# Designing a minibinder against an EthD domain-containing protein

The target is an EthD domain-containing protein from Gammaproteobacteria.

Target sequence: MIKYSVLYPNIANGTFDHDYYRDVHLPLIKRRMGEFCHSYAIDKMPEGAPAEAPFVAACHIYCNSMEDFEKGMKDNAADFVADVANFTNIEPVKMIFDVVV

Starting binder sequence: SLSEEERKKILQEALDEFRKTYKEDKDFVEKNLDPPSKRYSGIFLDEIEAGLDVLEEQIKKGGPALDKGEKLEVYLGLALKRFYREHIKPNQ

Backbone model:
């Protein structure tokens, strides 16, 4: 199992629409990837977190394999990229992990 | 207060420069990284290429699409700089 993680840094004049991300963007990704997306999680900094916290939001897309991730993203990446301007002006940090447990 | 024609020209010049940078980064990855690293970095190059294609479409559409294109131009410039720092620079 692998995890594709997308973390949005806490930057000056950064904007992030958490409701759109939860209700539109991630559902679009799940719908287009279908069975190749095993599950996903969305994270938001909790109320009371320090103003200087390094990130404001994140998502994690879990796939059974790198092959599933590649298949799920094929022919879909353009639509996912096109949707980003609808919820944020922040350039994310992106990583792929092996899921150990 | 730039005209639509001027806005398209600025975005097209940025897109042409980004495609040159993308080609250089892709060539570096193919020539210099081992197969696992090539696969890992290639995923992010594919996402950048998809973004370049979207920017091109927004330039062609014009009108309201240029507002999104200008945001995407900034995003892609930053994404290319991050890609270079994380995937290219450590191997030079």
């Amino acid at each position: 199992m692998i995890k594709y993680s997308v973390l949005y840094p806490n930057i000056a004049n950064g904007t992030f629409d958490h409701d759109y991300y939860r209700d539109v963007h991630l559902p679009l990704i799940k719908r287009r990837m279908g069975e190749f997306c095993h599950s996903y999680a969305i994270d938001k900094m909790p109320e009371g977190a320090p103003a200087e916290a390094p990130f404001v939001a994140a998502c994690h897309i879990y796939c059974n394999s790198m092959e599933d991730f590649e298949k799920g993203m094929k022919d879909n990446a353009a639509d996912f990229v096109a949707d980003v301007a609808n919820f944020t002006n922040i350039e994310p940090v992106k990583m792929i992990f092996d899921v150990v447990v | 207060s730039l005209s639509e024609e001027e806005r398209k020209k600025i975005l097209q010049e940025a897109l042409d420069e980004f495609r040159k940078t993308y080609k250089e980064d892709k060539d570096f990855v193919e020539k210099n990284l081992d197969p696992p690293s090539k696969r890992y970095s290639g995923i992010f190059l594919d996402e950048i290429e998809a973004g370049l294609d979207v920017l091109e479409e927004q330039i062609k559409k014009g009108g309201p699409a240029l507002d999104k294109g200008e945001k995407l131009e900034v995003y892609l410039g930053l994404a290319l700089k991050r890609f270079y720092r994380e995937h290219i620079k450590p191997n030079q």

All structures and effects on binding described here are computed predictions, not measurements.

## The contact faces of binder helices 2 and 3

In the R39W/K71R variant, the binder's predicted hold on the target is far weaker than in the starting design, our first incumbent. Binder R39 lies against target M66 and forms a salt bridge with target E70, while binder K71 rests on target A85. Tryptophan cannot keep that bridge, a possible cause, but the variant has no reliable pose in which to inspect new contacts.

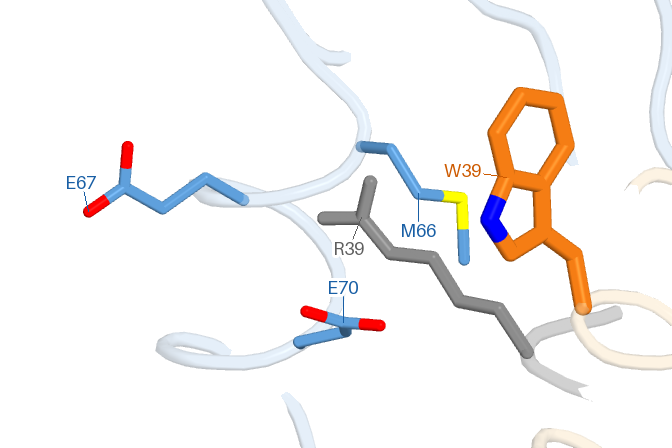
R39W beside target M66, E67 and E70, with the old side chain gray, the new one orange and target residues blue. These views use one predicted model apiece and draw its polar contacts as dashes; a bond that most other predictions lack is treated as absent in the text.

After I43F and L72G, the modelled interface is far less stable than the incumbent's. Binder I43 nestles among the nonpolar target residues M66, F69 and I96, whereas binder L72 only grazes target V81. No dependable pose emerges; phenylalanine may crowd the patch, and flexible glycine may loosen helix 3.

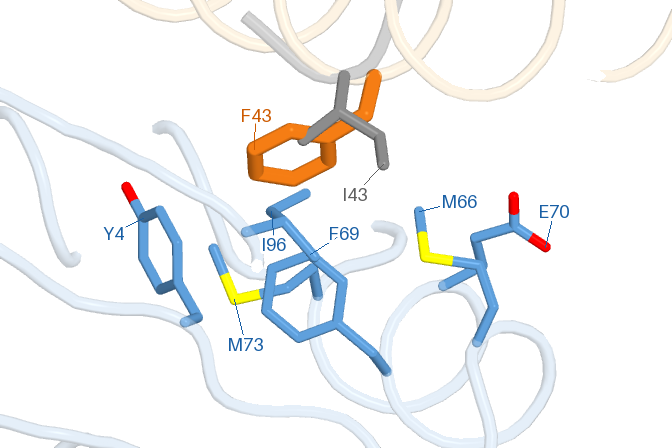
I43F among target Y4, M66, F69, E70, M73 and I96.

The L72M/R82I variant is predicted to perform far worse than the incumbent. Binder R82 lies along target E91 and pairs with its negative charge, which isoleucine cannot do. With the variant's placement uncertain, that loss cannot be separated from any effect of methionine.

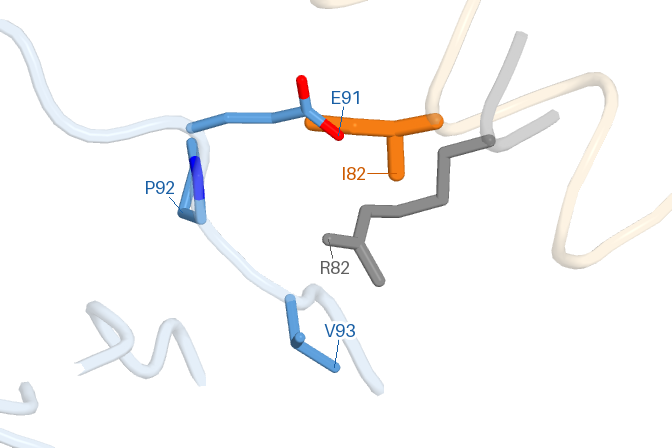
R82I near target E91, P92 and V93.

For E47V/A50G/V54I, expected affinity is far lower. In the incumbent, E47 hydrogen-bonds to target Y4 and forms a salt bridge with target K94, while binder A50 and V54 together cover target A77, A78 and A82. Valine lacks the carboxylate, glycine removes a methyl group and isoleucine adds bulk, so any of them could be why the binder finds no clear seat.

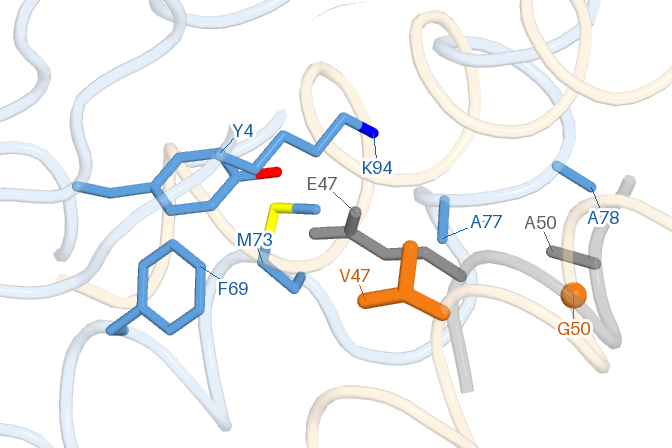
E47V and A50G, overlaid on the incumbent's pose, near target Y4, A77, A78 and K94.

With K71S and L78R, the binder's computed hold is much weaker. The incumbent's K71 touches target A85, and its L78 leans on target E91. Serine may be too short to reach, and although arginine could in principle pair with glutamate, no trustworthy complex supports that idea.

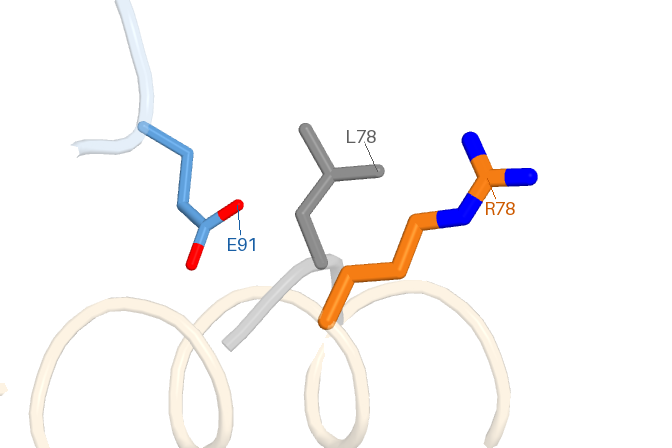
L78R beside target E91, overlaid on the incumbent's pose.

The interface after R39K, Y40R and K68N is predicted to be much less stable. Binder Y40 sits against target I96 and hydrogen-bonds to its backbone, while binder K68 only brushes target N86. Lysine retains the charge facing target E70, so losing the aromatic ring is a reasonable suspect, though the new arrangement is unresolved.

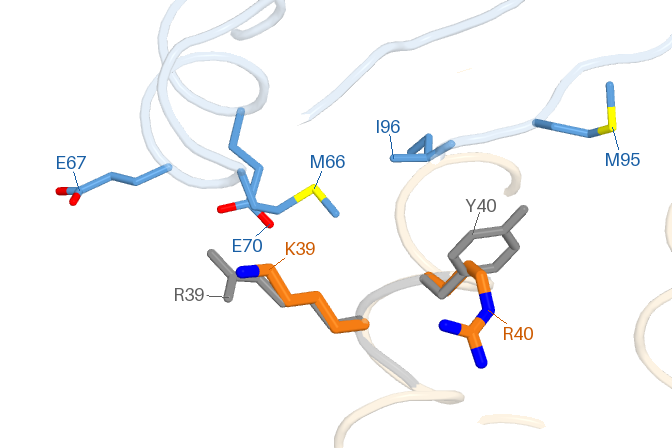
Y40R and R39K, overlaid on the incumbent's pose, near target M66, E70, M95 and I96.

## The flanks and the nonpolar patch

The S37K/H87Y variant performs far better than the incumbent in the prediction. Neither position, in helices 2 and 3 respectively, touches the target steadily before or after. Elsewhere, binder Y75 gains packing against target V84 but loses its hydrogen bond to target K94, and binder F44 loses contact with target M95. These shifts do not readily explain so large a gain. Both substitutions carry forward in the new incumbent.

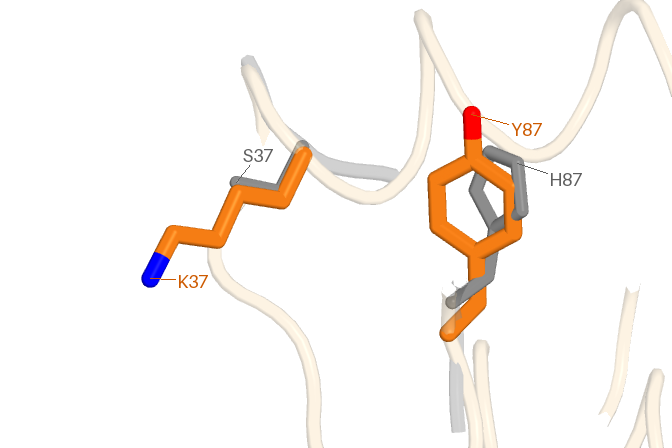
S37K and H87Y, with no target residue close enough to draw.

For G42R/L78R/E86Q, predicted affinity falls far below that of the new incumbent. Binder R78 lies against target E91 as leucine does, without forming a salt bridge, and positions 42 and 86 make no lasting contact in either design. The contacts leave the drop unexplained, but they show that neighboring opposite charges need not pair.

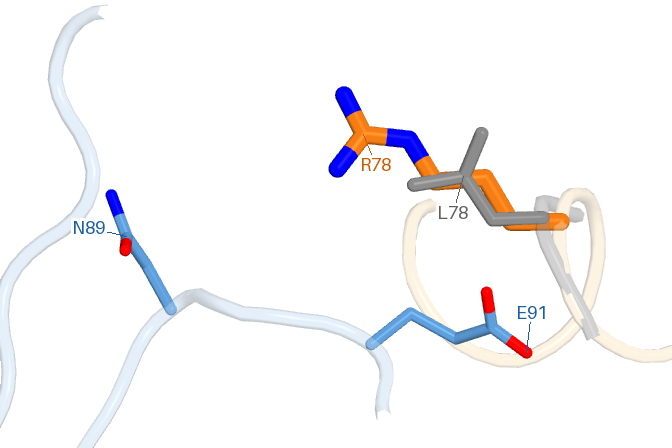
L78R near target N89 and E91.

In the E17K/K37S/I43S variant, the modelled hold is far weaker. Of the replaced residues, only I43 steadily engages the target, at M66, F69 and I96. The variant cannot be placed reliably, but a small, polar serine would plausibly leave that greasy patch poorly covered.

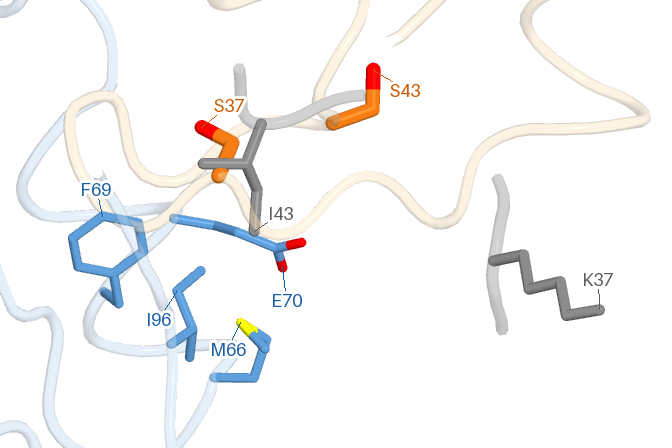
I43S and K37S, overlaid on the incumbent's pose, with target M66, F69, E70 and I96.

After Y22F, K37S and Q58R, the interface is predicted to be more stable. Binder Q58 has no steady target contact, but the longer R58 donates a hydrogen bond to the backbone of target A82. Binder R82 also gains one to the backbone of target P92, while positions 22 and 37 stay out of contact. Arginine's reach is an appealing explanation, though it is not tested alone. This variant becomes the incumbent, keeping H87Y and restoring the original S37.

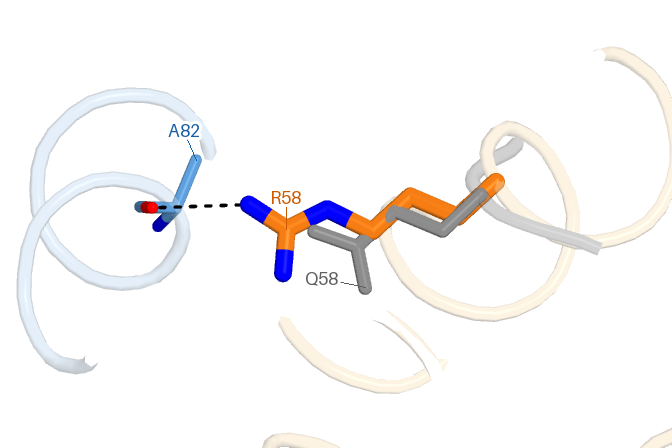
Q58R beside target A82.

The S1N/E17K/D46N variant is predicted to perform on par with the incumbent, which stays. These positions lie at the binder's amino terminus, in helix 1 and in helix 2. None engages the target steadily before or after, which may be why the shift toward positive charge is tolerated.

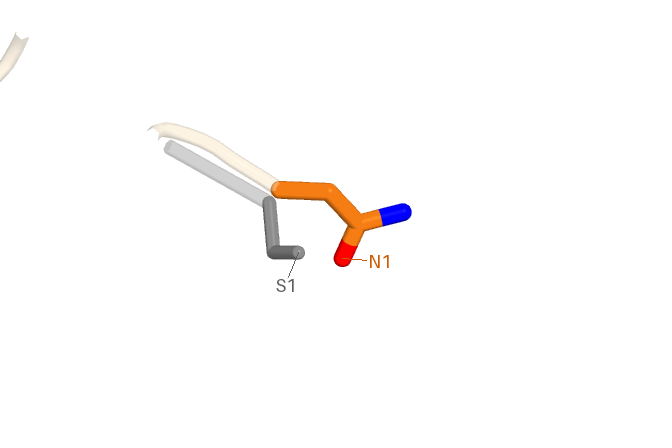
S1N, with no target residue near enough to show.

## Charge pairs and packing across the site

For R39N/E47W/Y75R, computed affinity is far lower than the incumbent's. Neither asparagine nor tryptophan can sustain the salt bridges to target E70 and K94, and arginine replaces a ring that rests on target V84, E91 and P92. The variant has no convincing pose, and any of these changes could be responsible.

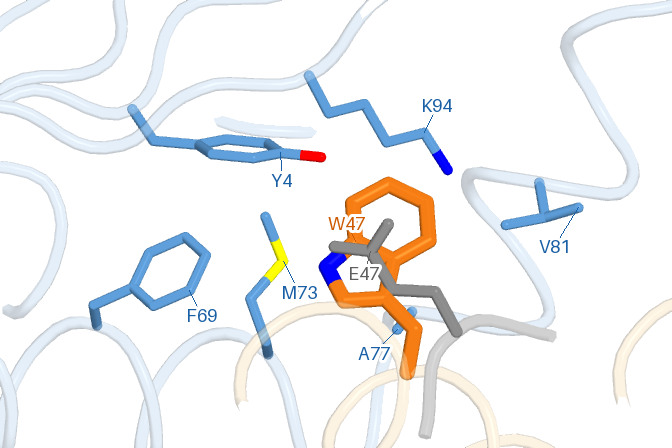
E47W among target Y4, F69, M73, A77, V81 and K94.

With only E17K and D46N, the binder's predicted hold is essentially unchanged. Both positions remain without steady contacts; binder E47 gains packing against target M73, while binder R82 loses its hydrogen bond to target P92. The result resembles that of the variant including S1N, suggesting that the terminal substitution matters little. The incumbent stays.

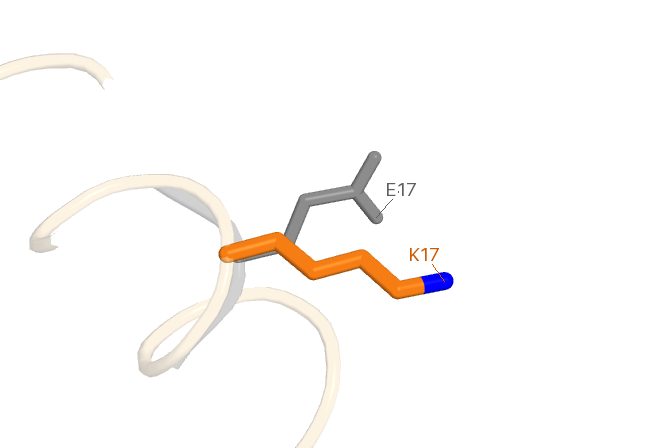
E17K, with no target residue within drawing range.

The modelled interface after I43S, D53N and E73R is far less stable. Binder D53 and E73 have no steady partners on the target, so suspicion again falls on removing isoleucine from target M66, F69 and I96. The binding geometry is uncertain, however, and the accompanying charge changes could contribute.

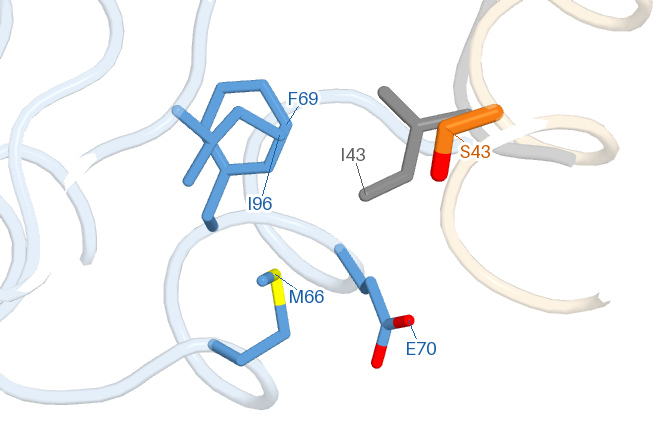
I43S, overlaid on the incumbent's pose, near target M66, F69, E70 and I96.

The R39P/K68F/L78F variant is expected to bind far worse than the incumbent. Proline gives up the salt bridge to target E70 and may distort helix 2. The incumbent's K68 hydrogen-bonds to target N86, which a phenylalanine side chain cannot do, and binder F78 would bring extra bulk against target E91. No reliable structure distinguishes these possibilities.

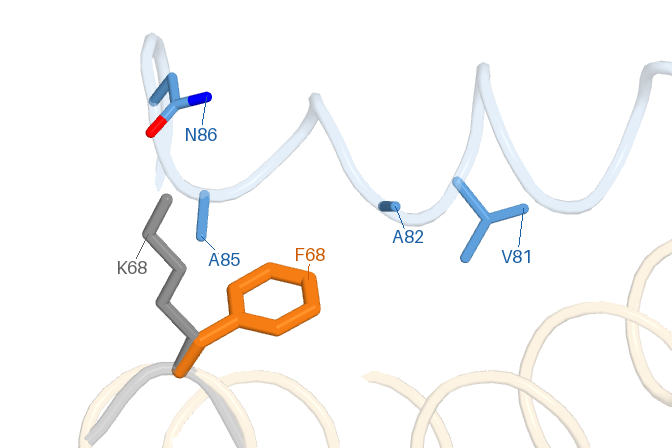
K68F, overlaid on the incumbent's pose, near target V81, A82, A85 and N86.

For A50L/A79H, predicted affinity is far lower. In the incumbent, A50 fits against target A77 and A78, and binder A79 against target E91. Larger side chains may force these close surfaces apart, which would account for the lack of a well-defined complex.

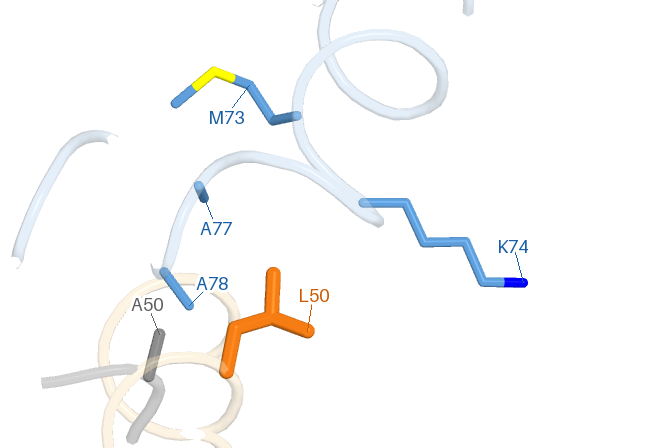
A50L near target M73, K74, A77 and A78.

## The interface as a whole

The best design carries Y22F, Q58R and H87Y and is predicted to bind far better than the start, with a confidently modelled interface.

Final binder sequence: SLSEEERKKILQEALDEFRKTFKEDKDFVEKNLDPPSKRYSGIFLDEIEAGLDVLEERIKKGGPALDKGEKLEVYLGLALKRFYREYIKPNQ

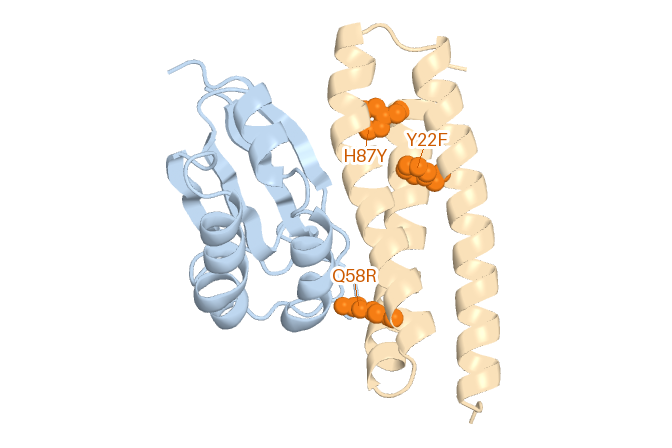
The final complex, with the target pale blue, the binder pale orange and side chains that differ from the start as orange spheres.

The predictions favor preserving the central contacts and exploring around them, although grouped substitutions leave individual preferences as inferences. On binder helix 2, they favor a medium-sized nonpolar residue at 43 for target M66, F69 and I96, and aromatic rings at 40 and 44 over target I96. They also favor positive R39 opposite target E70, negative E47 opposite target Y4 and K94, and compact A50 and V54 against the target's alanines. At 58, a long hydrogen-bond donor reaches the backbone of target A82.

On binder helix 3, the favored design places K68 and K71 by target N86 and A85, and aromatic Y75 over target V84, E91 and P92. Its nonpolar L78, small A79 and positive R82 surround target E91. Binder F22 and Y87 accompany predicted gains without any steady target contact.

The predictions argue against breaking the salt bridges, putting serine or phenylalanine at binder position 43 or arginine at 78, enlarging the contacting alanines, and introducing glycine or proline into the binding helices.